The target was a DNA alkylation repair protein from an unclassified Sphingobacterium.

Target sequence: MPAEKITSKVRIREILEQAKFCWKHQGQNALLMAIHEGLLKKKVSFPLLEFAAREMALWIPENEQLAFTDTLVATKEMGSYVIAGIILQLRLPLHLEQSIQGACTYIVTGDQWYICDIIGERVLGHALVTFPEKTIPLLKQLAKYSDKWIVRAIGVATHYAVKKGLSPKFVEIVFKLLLSLSNATDFHVKKGIG

Starting nanobody (VHH): EVQLLESGGGLVQPGGSLRLSCAASGRILSSGRLAWFRQAPGKERELVSEIFRSGVTHYADSVKGRFTISRDNSKNTLYLQMNSLKPEDTAVYYCNAKAFENLRIYGYWGQGTLVTVSS

Backbone model:
Amino acid sequence: MPAEKITSKVRIREILEQAKFCWKHQGQNALLMAIHEGLLKKKVSFPLLEFAAREMALWIPENEQLAFTDTLVATKEMGSYVIAGIILQLRLPLHLEQSIQGACTYIVTGDQWYICDIIGERVLGHALVTFPEKTIPLLKQLAKYSDKWIVRAIGVATHYAVKKGLSPKFVEIVFKLLLSLSNATDFHVKKGIG
Amino acid sequence: EVQLLESGGGLVQPGGSLRLSCAASGRILSSGRLAWFRQAPGKERELVSEIFRSGVTHYADSVKGRFTISRDNSKNTLYLQMNSLKPEDTAVYYCNAKAFENLRIYGYWGQGTLVTVSS
Repeated sequence: MPAEKITSKVRIREILEQAKFCWKHQGQNALLMAIHEGLLKKKVSFPLLEFAAREMALWIPENEQLAFTDTLVATKEMGSYVIAGIILQLRLPLHLEQSIQGACTYIVTGDQWYICDIIGERVLGHALVTFPEKTIPLLKQLAKYSDKWIVRAIGVATHYAVKKGLSPKFVEIVFKLLLSLSNATDFHVKKGIG
Repeated sequence: EVQLLESGGGLVQPGGSLRLSCAASGRILSSGRLAWFRQAPGKERELVSEIFRSGVTHYADSVKGRFTISRDNSKNTLYLQMNSLKPEDTAVYYCNAKAFENLRIYGYWGQGTLVTVSS
């Protein structure tokens, strides 16, 4: 049987109300099961998964959100990285460094190009465009260690931030950082910078 | 400088149990994702289990329900309790740590410990 396709925010809200009910009565494992069966195993566009993530962030307490993102990532589902990325993104204003550290951990432990690109764009890219003065020093520090996925993620983040209007002053700084990393011969690094 | 040292491997009969330990020479076990991998002869290294900083765990389908990952931060040690062992669990088991500390990503591998499940 082909996987069900979900194409509307109304349907997403119905699924999330079921998941919230499961969470309130049976705890976080039941929440995960409801999200896994209702969303992660279905055909759902990235924008709709992002909508779902923003909705869940309204009722999952802030102090439980990082455990929830770990739960999502542990499923190894592609959609779980979209949801986790948006939850970490929503935490950037109050927990900038913590969110970037969490994203980097998921990127390096996931060890897949799509995890790097999904989370890198949504967390590092968003941080760069939104908080460039605070984010650029963190990216420079991360880049010192030449991890292939982190270097790719910096490239992905830069591409996203430039597309979203990062000012020319910061573009020049980040481009110089990327050039200093261009001697890496790793295939995934070149694609990220590329 | 950080080193990971696995121990607890050996020869065991099918249905038996072993407990693997991974001791770290530096302080990395409290801040990162920790994992056990294994590599059987002629096969690629595969993830067996992992534990995140929050305590959330993940298990490969082939070991779910039989293996339990845990850590003791006071002893700077990662464990893998392996129950109901099968011949197909025969492999070299590796401890892996990917830690985030002071805006640095650290990756460390142990040298491995051999587990042989044979009648």

All structures and mutation effects described here were computed predictions, not measurements.

## Variant 1: V56→R

The binder's V56 (CDR2, numbering sequentially along the chain) rested against target D70 and T71. Compared with the starting design, V56→R was predicted to bind far more weakly, so the start remained the parent. No reliable pose emerged. An arginine near D70 might look attractive, but the site probably lacked room for such a long, charged side chain.

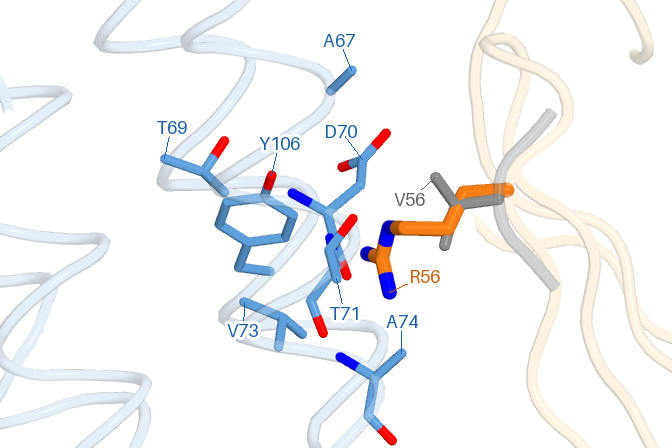
V56→R laid onto the parent's pose near target D70 and T71, with the old side chain gray, the new one orange and target residues blue. The close-ups each come from a single predicted structure, whose polar contacts are dashed; some don't hold up in repeat predictions, and the text doesn't count them.

## Variant 2: E50→M

In the binder's CDR2, E50 formed a salt bridge with target K76. E50→M greatly weakened predicted binding and was dropped. The complex could not be modelled with confidence, but methionine has similar reach and no charge, which pointed to the missing salt bridge.

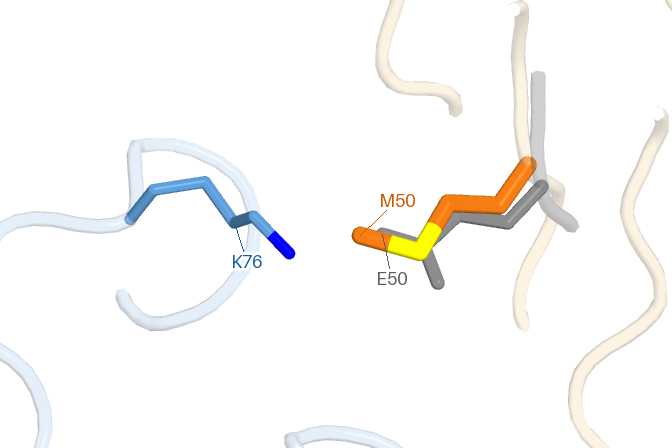
E50→M beside target K76.

## Variant 3: F52→M, R53→K, F100→Y

In CDR2, binder F52 lay against target D70, V73, A74 and Y106, while R53 only grazed D70. In CDR3, F100 contacted target Q101, C104 and L142. Predicted affinity for the triple mutant was severely compromised, and the parent stayed. With no trustworthy pose and both phenylalanines changed together, no single mutation could be blamed.

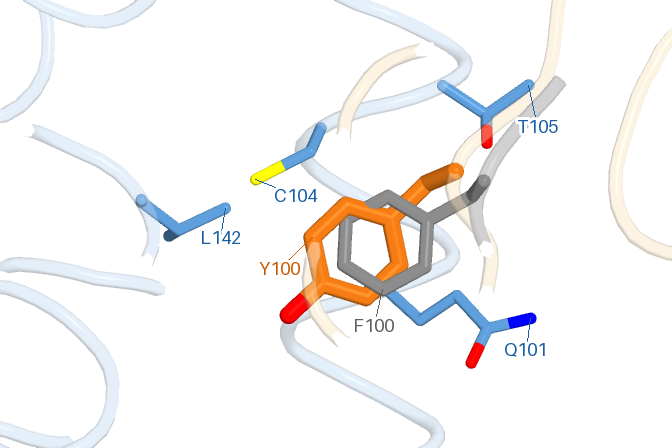
F100→Y among target Q101, C104, T105 and L142.

## Variant 4: H58→Y

The binder's H58, in CDR2, hydrogen-bonded to the backbone of target A74 and leaned on K76. With H58→Y, the nanobody was predicted to bind more readily, and this became the parent. Tyrosine gave up the hydrogen bond and packed against both A74 and K76. Its larger ring probably covered the alanine methyl and the lysine's hydrocarbon stem well enough to outweigh that loss.

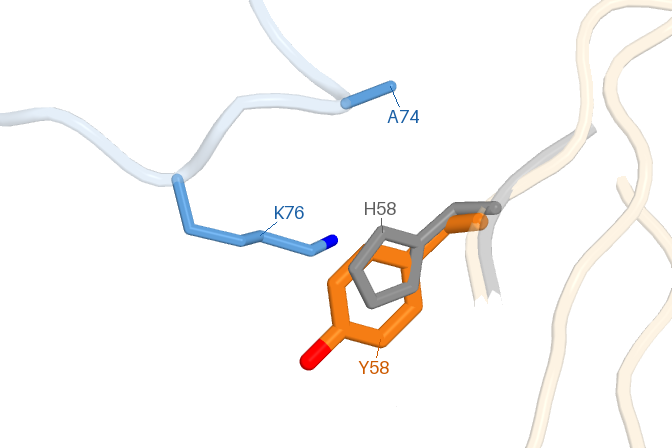
H58→Y next to target A74 and K76.

## Variant 5: V56→N

This mutation put a polar amide in place of the CDR2 valine that contacted target D70 and T71. The modelled binder was likely much looser than the parent and was set aside. It had no dependable pose. Since asparagine is close to valine in size, bulk alone could not explain both this result and the arginine one. A need for nonpolar packing would fit both.

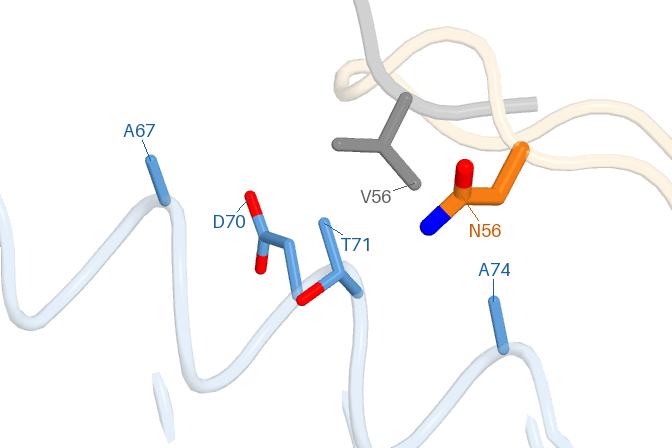
V56→N near target A67, D70, T71 and A74.

## Variant 6: R33→T

The binder's R33, in CDR1, packed against target T109. According to the prediction, R33→T probably impaired recognition of the target, so arginine stayed. Threonine still touched T109, and the contacts did not explain the difference.

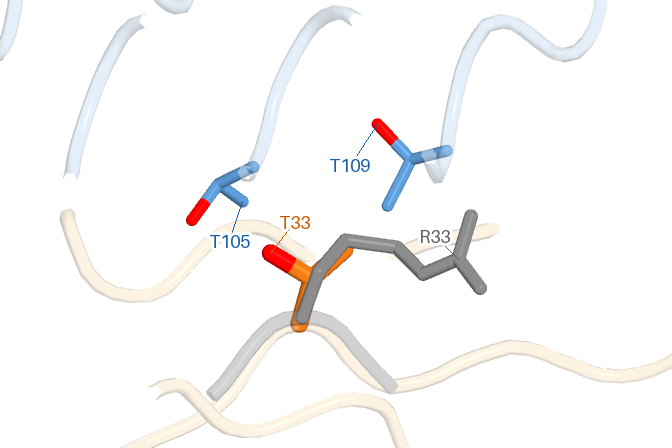
R33→T with target T105 and T109.

## Variant 7: S31→R, N102→G, L103→M

Binder S31, in CDR1, had no consistent target contact. In CDR3, the backbones of N102 and L103 hydrogen-bonded to target Q101, and L103 also packed against E97, Q101, L138 and L142. Against the parent, predicted binding was stronger, and all three mutations were carried forward.

R31 found no steady partner, and G102 kept its backbone bond. M103 lost its own but retained the leucine's packing partners and added target Q141. Flexible methionine may have fitted this helical surface better, or glycine may have relaxed the loop, but neither was tested alone.

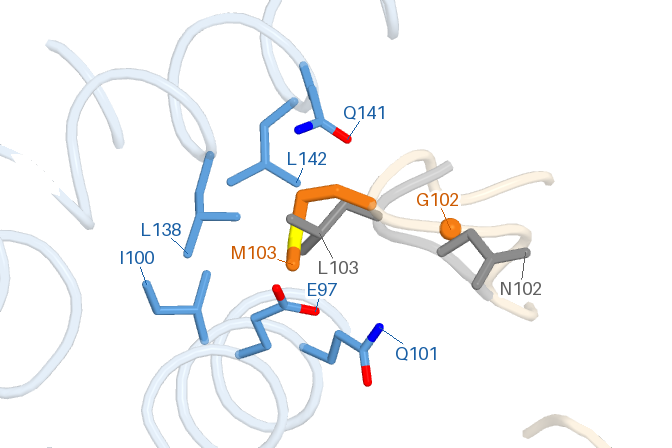
L103→M and N102→G with target E97, Q101, L138, Q141 and L142.

## Variant 8: E50→W, V56→I, M103→I

In the parent's CDR2, E50 paired with target K76 and V56 touched D70 and T71. In CDR3, M103 lay across target E97, Q101, L138, Q141 and L142. The combination sharply weakened expected binding and was discarded. No credible pose was found. Losing the E50 charge was a plausible cause, given variant 2, so the two isoleucines could not be judged.

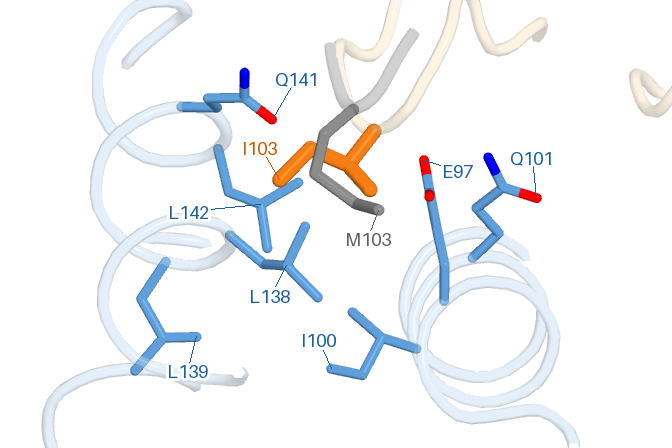
M103→I among target E97, Q101, L138, Q141 and L142.

## Variant 9: S54→G

The binder's S54, in CDR2, sat against target A67 and hydrogen-bonded to D70. Computed affinity for S54→G was compromised, and serine was retained. Glycine made only glancing contact with D70. Removing the hydroxyl probably cost a useful bond to the aspartate, along with the packing against A67.

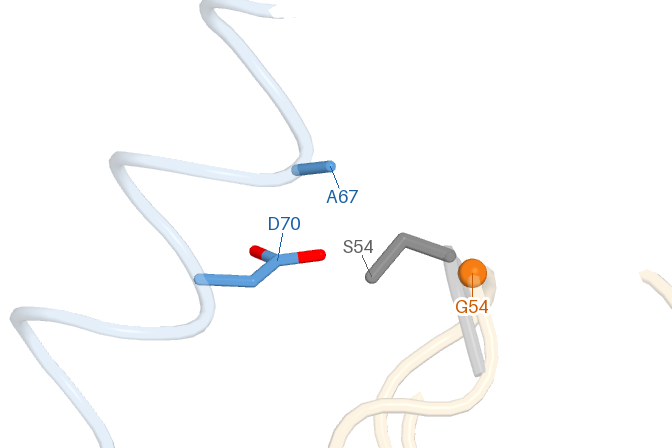
S54→G beside target A67 and D70.

## Variant 10: S54→W

The same serine, with its contacts to target A67 and D70, was next replaced by a large aromatic residue. Carrying S54→W, the nanobody was expected to bind less readily, and the parent stood. Tryptophan reached target L66 and A67 but made no hydrogen bond to D70. Together with the glycine result, this suggested that the bond mattered more than extra surface.

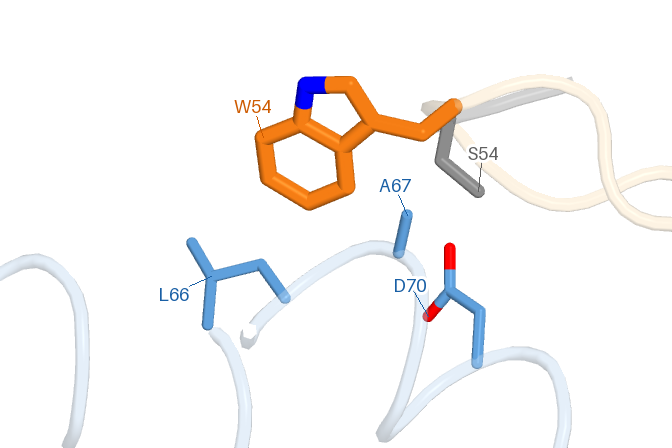
S54→W with target L66, A67 and D70.

## Variant 11: I105→L

In the binder's CDR3, I105 contacted target V108. The I105→L binder was modelled as likely tighter than the parent and replaced it. Leucine still touched V108, while over in CDR2, S54 gained a backbone hydrogen bond to target D70. Moving the side chain's branch point outward may have let the whole nanobody settle better, though the local contacts showed no clear cause.

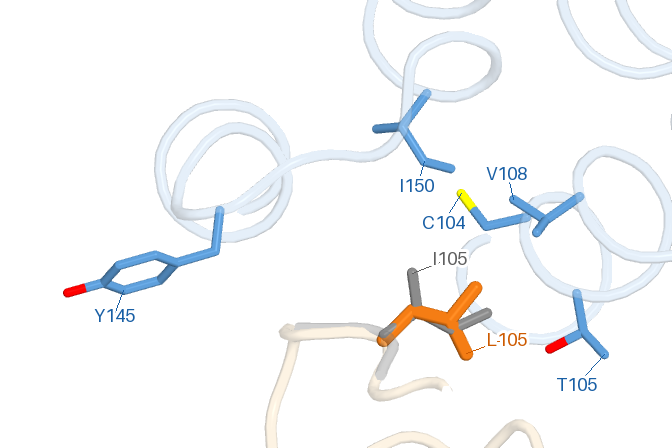
I105→L near target C104, T105, V108 and Y145.

## Variant 12: F52→M

Binder F52, the CDR2 ring covering target D70, V73, A74 and Y106, was now mutated alone. By the prediction, F52→M probably impaired recognition, and it was not kept. Methionine held on to D70 and Y106 but lost V73 and A74, and the binder's S54 backbone bond also disappeared. A thin, flexible chain apparently could not fill this patch as a flat ring did.

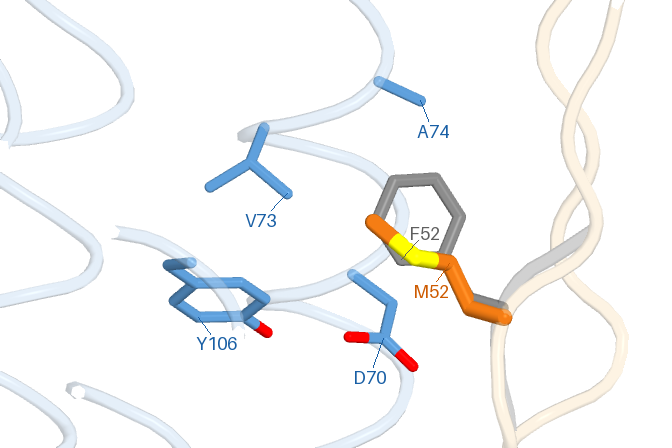
F52→M against target D70, V73, A74 and Y106.

## Variant 13: Y58→K, R104→W, L105→F

Binder Y58, in CDR2, covered target A74 and K76. In CDR3, R104 lay against target Y145 and L105 against V108. Relative to the parent, computed binding was far weaker, and none of the mutations was kept.

K58 touched only A74, perhaps repelled by target K76. W104 contacted target K144 and Y145, and F105 contacted V108 and Y145. Elsewhere, binder V56 picked up target A67, while S54 lost its backbone bond to D70. Like charges or a bulkier CDR3 may have shifted the binder, but the effects could not be separated.

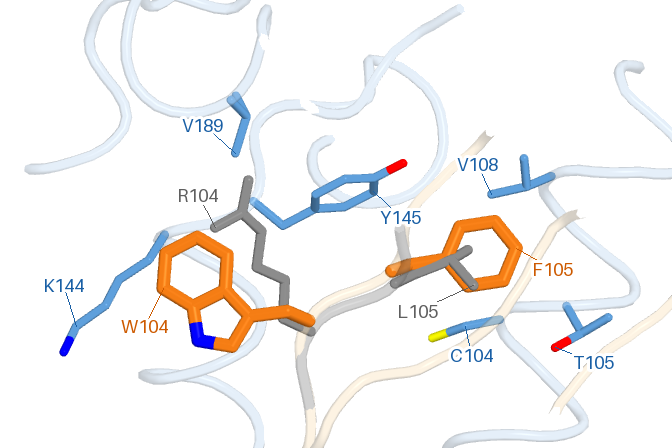
L105→F and R104→W near target V108, K144 and Y145.

## Variant 14: E50→D

This mutation shortened the CDR2 acid that paired with target K76 while preserving its charge. E50→D weakened predicted binding, so glutamate stayed. Aspartate scarcely reached K76, and the binder's S54 backbone bond to D70 was lost. Alongside E50→M, this suggested that the salt bridge needed both charge and length.

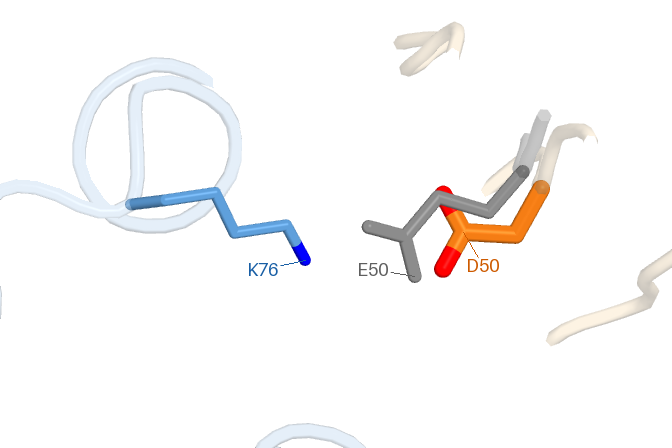
E50→D beside target K76.

## Variant 15: Y58→F

The binder's Y58 rested on target A74 and K76, and this CDR2 mutation removed only its hydroxyl. Predicted affinity was essentially unaltered, and the parent kept tyrosine. Phenylalanine touched the same residues, suggesting that the ring accounted for the earlier gain over histidine.

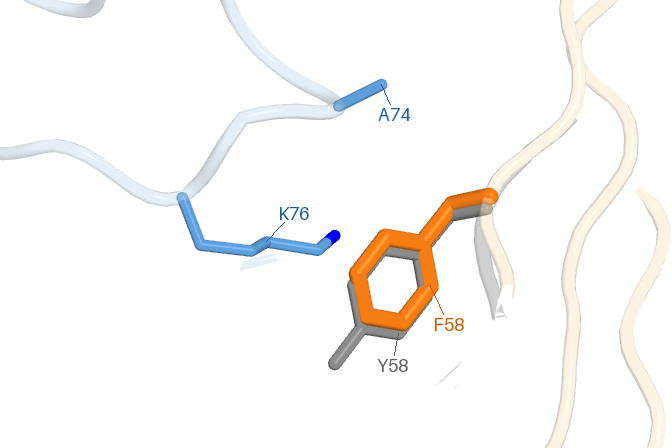
Y58→F next to target A74 and K76.

## The best design and what the target favored

The best design was variant 11, which carried S31→R, H58→Y, N102→G, L103→M and I105→L. It was predicted to bind far better than the start, with a confidently modelled interface.

Final sequence: EVQLLESGGGLVQPGGSLRLSCAASGRILSRGRLAWFRQAPGKERELVSEIFRSGVTYYADSVKGRFTISRDNSKNTLYLQMNSLKPEDTAVYYCNAKAFEGMRLYGYWGQGTLVTVSS

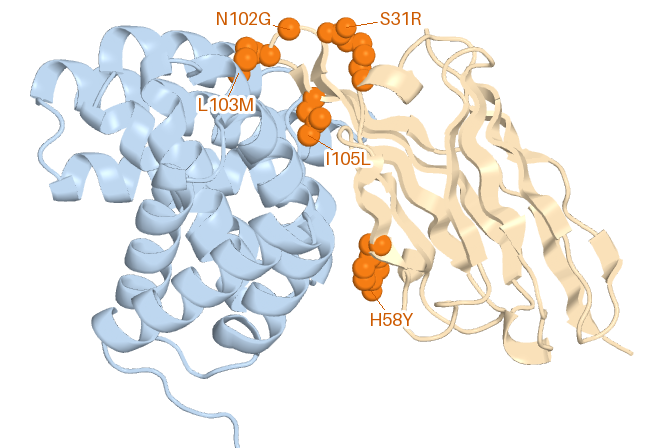
The final complex, with the target pale blue, the binder pale orange and side chains that differ from the start as orange spheres.

In CDR2, which faced the target helix around D70 and the loop residue K76, the predictions favored glutamate at binder position 50 to reach K76 and serine at 54 to hydrogen-bond with D70. Around these they favored nonpolar packing: phenylalanine at 52, valine at 56, and either tyrosine or phenylalanine at 58. In CDR1, arginine at 33 was preferred to threonine beside target T109.

In CDR3, they favored leucine over isoleucine at 105, against target V108. Binder G102 and M103, by target Q101 and its neighboring leucines, were supported only as a set with R31. Binder K98, F100 and R104 also formed part of the interface but were never varied alone.

The changes to avoid, on these predictions, were removing or shortening the acid at 50, placing polar or charged residues at 56, giving up the ring at 52 and replacing the hydroxyl at 54. Lysine at 58 combined with large aromatics at 104 and 105 also fared badly, despite making new contacts.